Client: Here are my target, a bacterial anti-sigma factor antagonist, and my antibody Fv, numbered sequentially along each chain.

Target: MELDVRATRENGVCVLELHGEVDVYTSPALKERLVAAIEDGCNDIVVALDGVGFIDSSGLGVLVGGLRRAKERGGAIRLVCTRDNILKIFRITGLDKVFPTFATLEEAKEF

Starting design: VH: QVQLVQSGAEVKKPGESVKVSCKASGYNFTSHFMHWVRQAPGQGLEWMGWILPAEDYAQYNEKFKGRVTITADKSTSTAYMELSSLRSEDTAVYYCARLEHTKSYWGQGTTVTVSS VL: DIQMTQSPSSLSASVGDRVTITCKASQNIDNDLAWYQQKPGKAPKLLISSASKLQSGVPSRFSGSGSGTDFTLTISSLQPEDFATYFCQQMYELPLTFGQGTKVEIK

Computed backbone of the complex, before any changes:
Amino acid sequence: MELDVRATRENGVCVLELHGEVDVYTSPALKERLVAAIEDGCNDIVVALDGVGFIDSSGLGVLVGGLRRAKERGGAIRLVCTRDNILKIFRITGLDKVFPTFATLEEAKEF
Amino acid sequence: QVQLVQSGAEVKKPGESVKVSCKASGYNFTSHFMHWVRQAPGQGLEWMGWILPAEDYAQYNEKFKGRVTITADKSTSTAYMELSSLRSEDTAVYYCARLEHTKSYWGQGTTVTVSS
Amino acid sequence: DIQMTQSPSSLSASVGDRVTITCKASQNIDNDLAWYQQKPGKAPKLLISSASKLQSGVPSRFSGSGSGTDFTLTISSLQPEDFATYFCQQMYELPLTFGQGTKVEIK
Repeated sequence: MELDVRATRENGVCVLELHGEVDVYTSPALKERLVAAIEDGCNDIVVALDGVGFIDSSGLGVLVGGLRRAKERGGAIRLVCTRDNILKIFRITGLDKVFPTFATLEEAKEF
Repeated sequence: QVQLVQSGAEVKKPGESVKVSCKASGYNFTSHFMHWVRQAPGQGLEWMGWILPAEDYAQYNEKFKGRVTITADKSTSTAYMELSSLRSEDTAVYYCARLEHTKSYWGQGTTVTVSS
Repeated sequence: DIQMTQSPSSLSASVGDRVTITCKASQNIDNDLAWYQQKPGKAPKLLISSASKLQSGVPSRFSGSGSGTDFTLTISSLQPEDFATYFCQQMYELPLTFGQGTKVEIK
């Protein structure tokens, strides 16, 4: 089991807490959980990445596709991440300018 | 074995477009970024953009002012770069590449010559 | 955009010489710098990643150092196959940018 996704819901904000690696083998599971949250009416989604050791282009694609879906419903996807190796991936791809990213879950929920 | 195999050389006139292909093998195409980089004769390397193949989502160097389009076909593991409104200064070797922090893999290059 | 400036632009050297090439970034890029070797008609070949990490299969006579804005590629004892052009590249942010190159020629 390479990726664990824990979903919780508080005051209209859905939090997807990820642990493990997001790659071609695990990104379908992430996509399923993200789509399910959006279809369940959750317009504001926080994806917590501090438990993620690795993310590749397939994982980033799930986040980009999820953002597109959320925006169609007037929603947003925000990130929580303090891990330098993951933050570098978002910086080099320019996705740090696409996804608001916070050091804490509390900050991400209040945005 | 990772391989990136590009389409053959092109000769074009100013104002035309060119579309270069890059077929990937030896890895999972959707799990890696694909970059396009060019090199004019006697010049350094210039990054053109990249694509996220899983979503066919690309970002571009603003220098090209919307003249470049990067796409991917997941069913054939092939990336494409199209450059429109060609000028003589677009004469260059065009490379597809996986540019990662610890590894890089490059196509063999495609020479595009733009002459009147 | 982050500008990468190499020096010298070219140099002439003999087999066995110690060669030093420098690369300066216009802003801090941590250690997110790569060195490439390129021979005529060939694609670039990655030599060093993360400023100092030697790639598998690259001879130990190649080394890299530096962080922040100032970086150095050193060839401790130049071999005949080392006559090529060398580029630095920042991997810190988009757009990715390269140095102009340093051509190492036989004396």

How does the antibody sit?

Consultant: It lies across a mostly helical surface. VH Phe33, Leu52 and Tyr57 cover the target's Ser57 to Val64 stretch, while VH Glu55 pairs with target Arg68. VL Asp32 forms salt bridges with target Lys88 and Arg91, and CDR-L3 rests against Arg91 to Thr93. Every structure and binding effect here is computed by a model, not measured.

Client: I'm worried VH Leu52Phe + VL Asp32Glu might wreck binding. Should I be?

Consultant: Yes, binding is predicted to worsen sharply. The model cannot place this mutant reliably. Leu52 fits against target Ser57, Leu60 and Gly61, where a ring may be too bulky, and lengthening Asp32 could misalign its salt bridges. Either substitution might be responsible, and both are dropped.

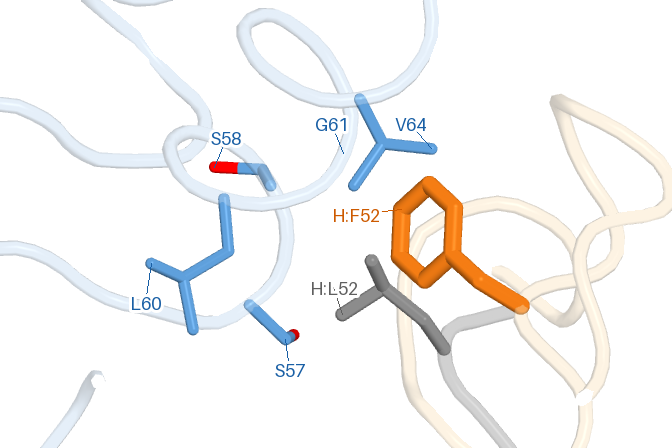
VH Leu52Phe near target Ser57, Leu60 and Gly61, with the old side chain gray, the new one orange and target residues blue. Each close-up shows one of several predicted models, with close polar atoms joined by dashes; only those that persist from model to model count as bonds in the text.

Client: Is VH His101Leu deleterious to binding?

Consultant: No, it is predicted to be advantageous. Neither residue at this CDR-H3 position touches the target consistently in this comparison, so contacts don't explain the gain. This mutant becomes the parent sequence.

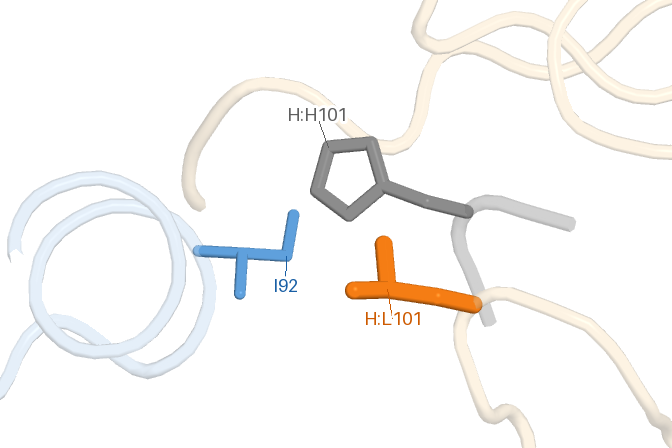
VH His101Leu beside target Ile92.

Client: Assess whether VH Glu55Leu damages binding.

Consultant: It does; predicted binding suffers badly. In CDR-H2, Glu55 lies against target Gly61 and Val64 and pairs with Arg68. Leucine cannot form that salt bridge, which may be why no dependable binding position emerges. Glu55 stays.

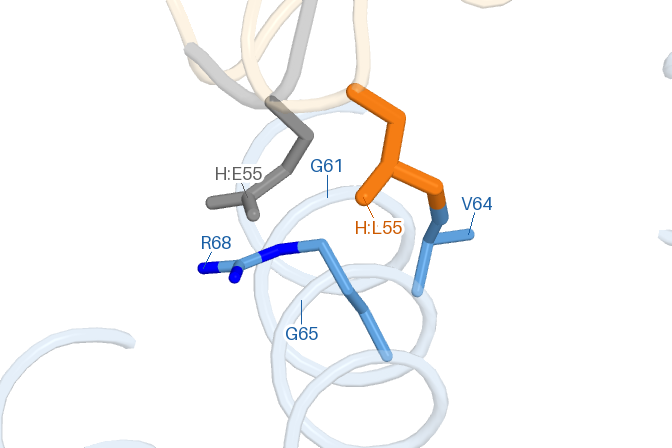
VH Glu55Leu with target Gly61, Val64 and Arg68.

Client: What's the binding outcome of VH Ser31His + VL Lys53Asn?

Consultant: No meaningful shift is predicted. His31, in CDR-H1, preserves serine's backbone hydrogen bond to target Ser57 and adds contact with Val24. VL position 53 has no stable contact either way. VH Trp50 gains a hydrogen bond to the target's Thr93 backbone, but the additions bring no net benefit, and the parent sequence stands.

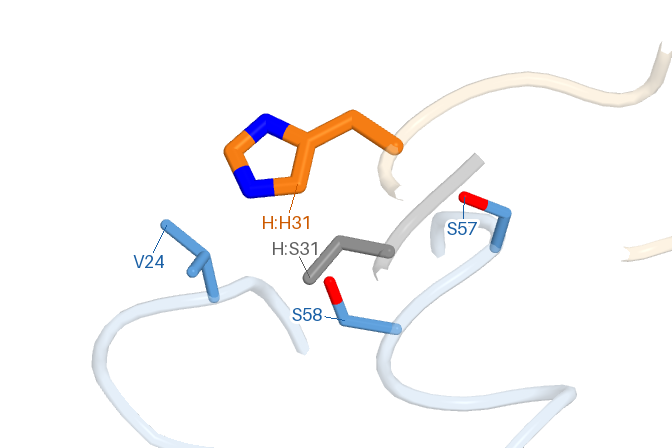
VH Ser31His near target Val24, Ser57 and Ser58.

Client: Does binding survive VH Glu55Arg + VL Tyr92Leu intact?

Consultant: No, it weakens greatly in the prediction, and the antibody sits differently. Glu55's partnership with target Arg68 gives way to Arg55 lying against Asn43. Tyr92 rests on target Arg91 and hydrogen-bonds to it through its backbone, whereas Leu92 only grazes Arg68, Arg69 and Glu72. Repulsion between Arg55 and Arg68 is a plausible cause, though losing the tyrosine may contribute. Neither is kept.

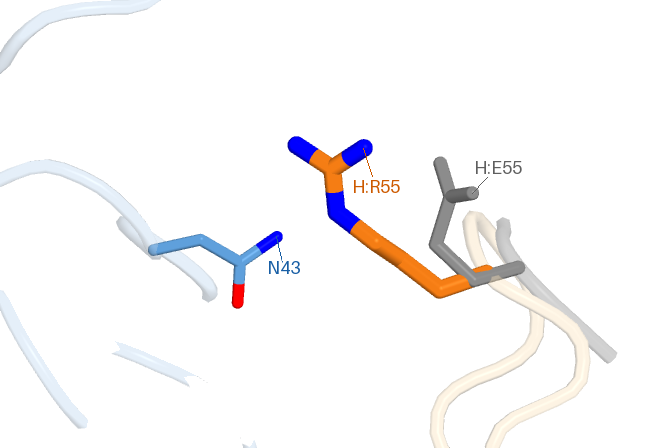
VH Glu55Arg near target Asn43, with the old binder laid onto the new pose.

Client: Should I worry about VH Lys103Asn + VL Leu96Tyr?

Consultant: No, the pair is expected to enhance binding. In the parent sequence, Leu96 of CDR-L3 has no consistent contact. Tyr96 reaches target Ile92, lying against it and hydrogen-bonding to its backbone, a good use of a ring with a polar tip. VH Trp50 also bonds to the target's Thr93 backbone, while VL Leu94 loses Ile92. Position 103 makes no lasting contact, so tyrosine seems the likelier contributor, but it isn't tested alone. Both join the parent sequence.

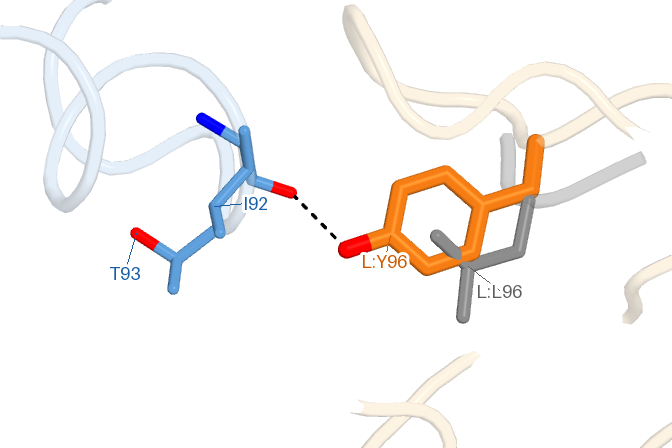
VL Leu96Tyr with target Ile92 and Thr93.

Client: Is VH Ser31His + VL Glu93Arg deleterious?

Consultant: No, the model finds it advantageous. His31 again meets target Val24 and keeps the bond to Ser57, though serine's bond to Ser58 goes. Glu93 only brushes target Arg91; Arg93 lies along it and forms a salt bridge with Asp96, despite the like charges of Arg91 and Lys97 nearby. VH Glu55 gains contact with Val64 as VH Leu52 loosens. The earlier His31 mutant's neutrality points toward the arginine, but its partner and background differ, so credit is uncertain. Both are carried forward.

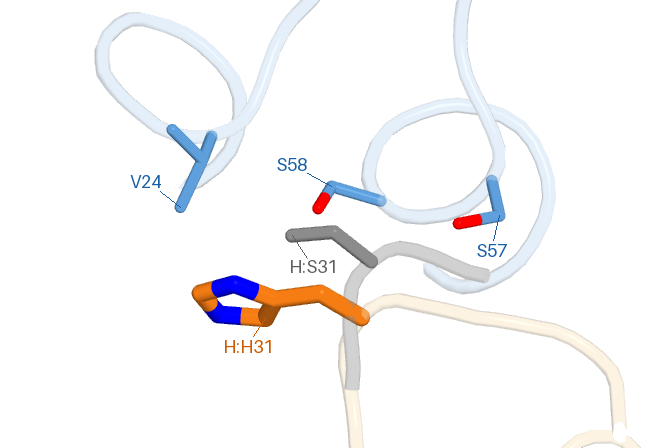
VH Ser31His alongside target Val24, Ser57 and Ser58.

Client: Assess whether VH Phe33Gly + VH Leu52Ile damages binding.

Consultant: It does, severely, according to the prediction. Phe33 covers target Ser57, Leu60 and Thr93, while glycine hardly reaches Ser57. Ile52, like the leucine, makes only glancing contacts. VH His31 and Trp50 also lose their hydrogen bonds to the target. Removing the ring probably leaves a cavity, although isoleucine's branching could matter too. The parent sequence is retained.

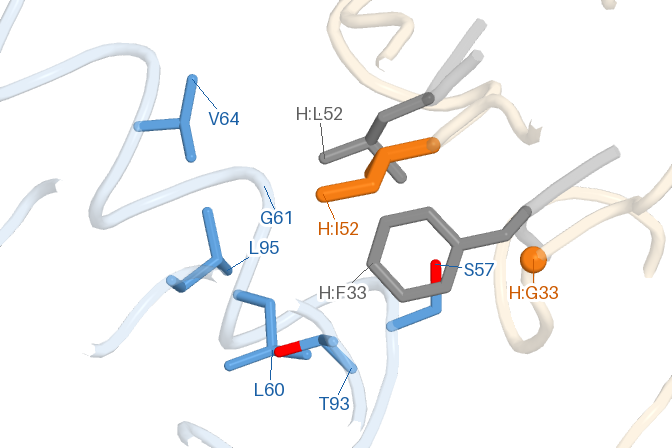
VH Phe33Gly + VH Leu52Ile facing target Ser57, Leu60, Gly61 and Thr93.

Client: What's the outcome of VH His31Gly + VL Asp32Tyr?

Consultant: A predicted reduction. Gly31 keeps the backbone bond to target Ser57 but loses Val24, which VH Asn28 picks up. Tyr32 merely skims target Lys88 and Arg91, giving up aspartate's salt bridges, and VL Tyr96 loses its packing against Ile92. I suspect the missing negative charge, though the pair can't be separated. Neither goes forward.

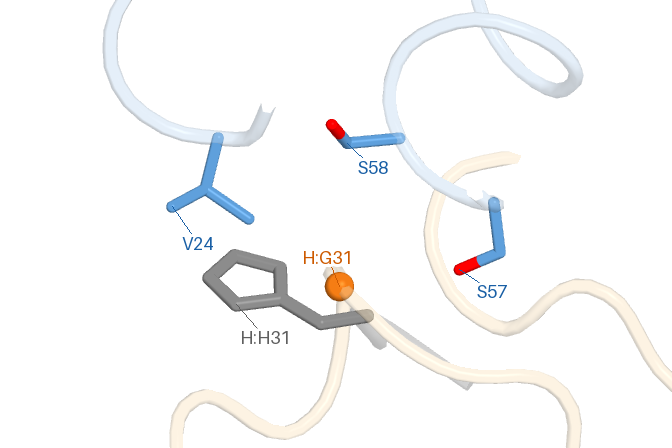
VH His31Gly near target Val24, Ser57 and Ser58.

Client: Does binding survive VH Tyr57Leu intact?

Consultant: No, it weakens in the model. Both side chains lean on target Val64, so the contacts offer no clear explanation. The broader ring may cover this hydrophobic spot better. Tyr57 remains.

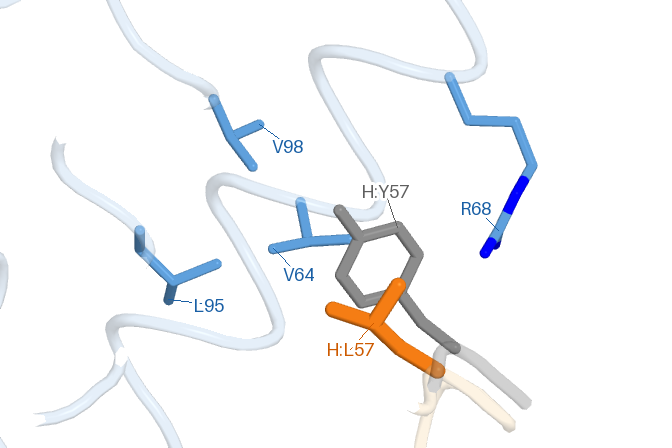
VH Tyr57Leu among target Val64, Arg68, Leu95 and Val98.

Client: I'm worried about VH Gln59Leu + VL Leu94Phe. Should I be?

Consultant: No, the pair seems to leave predicted binding alone. Leu59 settles against target Gly94 and Val98, which glutamine only brushes. Phe94 retains leucine's contacts with Thr93 and Gly94 and adds a backbone hydrogen bond with Arg91. However, VH Leu101, which in the current parent sequence rests on target Lys88 and Ile92, loses both, and VH Glu55 loses Val64. Gains and losses may cancel, and the pair isn't adopted.

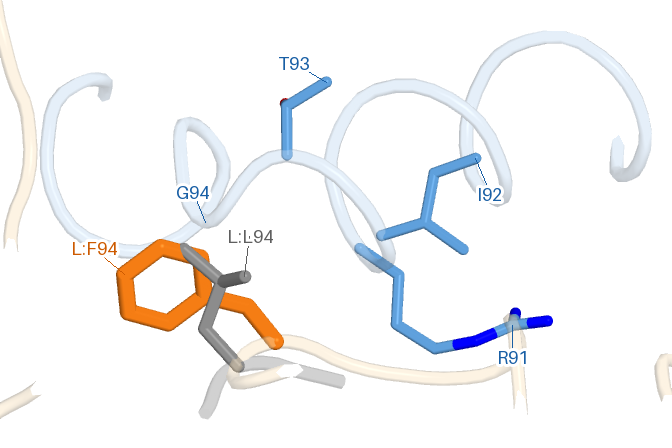
VL Leu94Phe beside target Arg91, Thr93 and Gly94.

Client: Is VH Glu55Asp deleterious?

Consultant: Yes, it is predicted to be. Aspartate keeps the salt bridge and backbone hydrogen bond to target Arg68 and still touches Val64, but loses Gly61. Charge alone appears insufficient: glutamate's extra methylene probably lets it lie along the helix while reaching the arginine. Glu55 is kept.

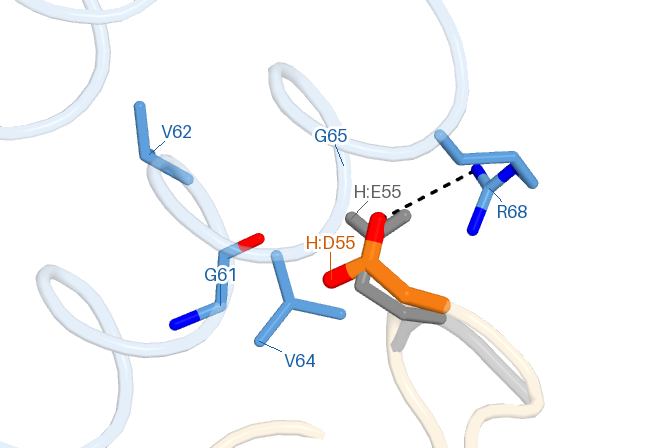
VH Glu55Asp with target Gly61, Val64 and Arg68.

Client: Assess whether VH Phe33Ile damages binding.

Consultant: It doesn't; computed binding is stable. Isoleucine only grazes target Ser57 and Thr93 and leaves Leu60, and VH His31 loses its bond to Ser57. Meanwhile VH Leu52 closes on Ser57 and VH Tyr57 on Leu95, perhaps compensating. A ring seems dispensable if some hydrophobic bulk remains, but with no gain, Phe33 stays.

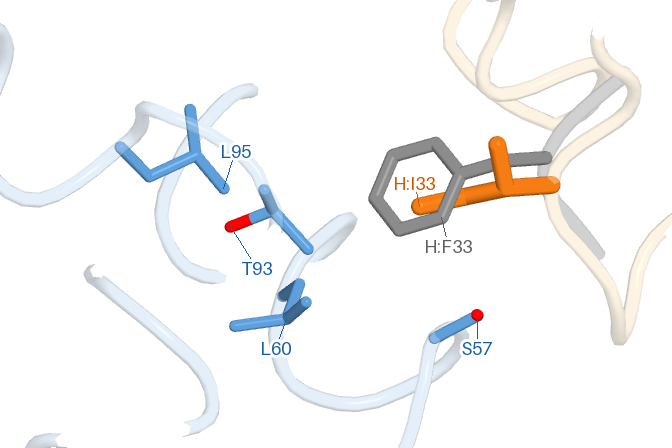
VH Phe33Ile near target Ser57, Leu60 and Thr93.

Client: What's the binding outcome of VH Leu52Asn?

Consultant: A large predicted reduction. Leucine lightly touches target Ser57, Leu60, Gly61 and Val64. Asparagine draws in to Ser57 and hydrogen-bonds to its backbone, while VH Glu55 loses Val64. The new bond presumably cannot repay burying a polar amide on this largely nonpolar surface. Leu52 stays.

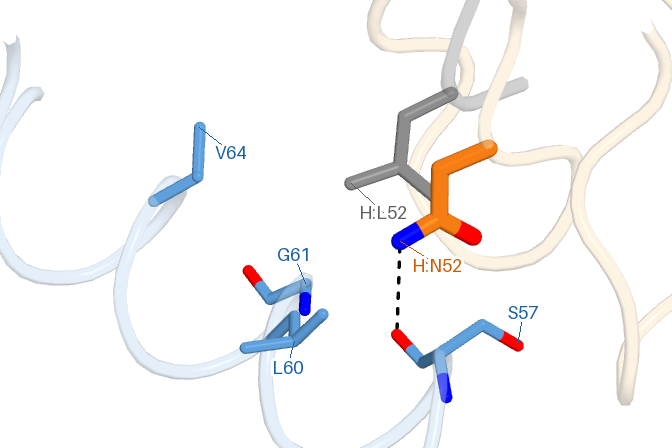
VH Leu52Asn facing target Ser57, Leu60, Gly61 and Val64.

Client: Does binding survive VL Tyr96Arg intact?

Consultant: No, predicted binding falls steeply. Arginine keeps the hydrogen bond to the target's Ile92 backbone but loses the packing against that residue, and VH Trp50 loses target Leu95. Since leucine is tolerated here earlier with little contact, a positive charge in these hydrophobic surroundings may be the larger problem. Tyr96 is retained.

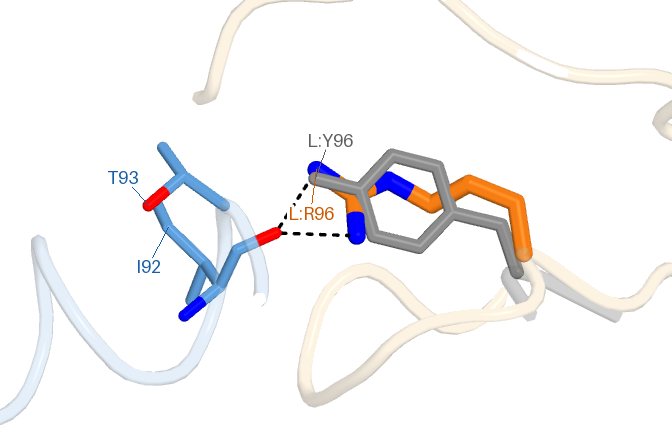
VL Tyr96Arg beside target Ile92 and Thr93.

Client: Which design is best overall?

Consultant: The one carrying VH Ser31His + His101Leu + Lys103Asn and VL Glu93Arg + Leu96Tyr. It is predicted to bind far better than the start, with a confidently modelled interface.

Final design: VH: QVQLVQSGAEVKKPGESVKVSCKASGYNFTHHFMHWVRQAPGQGLEWMGWILPAEDYAQYNEKFKGRVTITADKSTSTAYMELSSLRSEDTAVYYCARLELTNSYWGQGTTVTVSS VL: DIQMTQSPSSLSASVGDRVTITCKASQNIDNDLAWYQQKPGKAPKLLISSASKLQSGVPSRFSGSGSGTDFTLTISSLQPEDFATYFCQQMYRLPYTFGQGTKVEIK

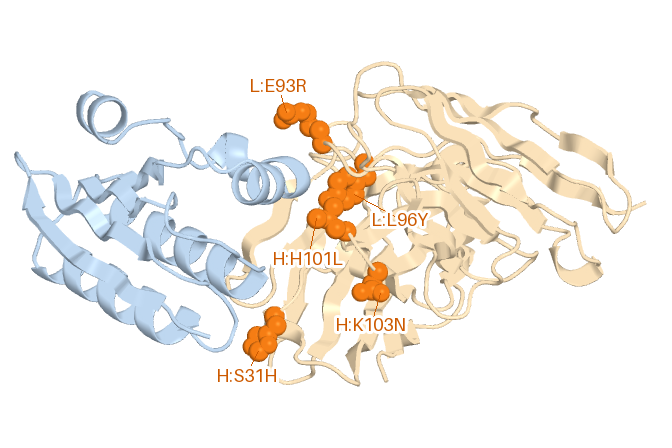
The final complex, target pale blue and binder pale orange, with side chains that differ from the start as orange spheres.

Client: So what does this target want from a binder?

Consultant: The predictions favor a hydrophobic center bordered by matched charges. Against the target's Ser57 to Val64 stretch, they favor leucine at VH 52, tyrosine at VH 57, and phenylalanine or isoleucine at VH 33. Target Ile92 suits VH Leu101 and VL Tyr96, while VH Trp50 bonds to the Thr93 backbone. At the edges, VH Glu55 offers both charge and reach for Arg68. On evidence from paired substitutions, VL Asp32 suits Lys88 and Arg91, VL Tyr92 suits Arg91, and VL Arg93 suits Asp96.

They disfavor shortening or neutralizing VH Glu55, a polar amide at VH 52, leucine at VH 57 and arginine at VL 96. Less certainly, they argue against emptying VH 33 or removing the acid at VL 32. An added hydrogen bond is a poor trade when it costs nonpolar cover.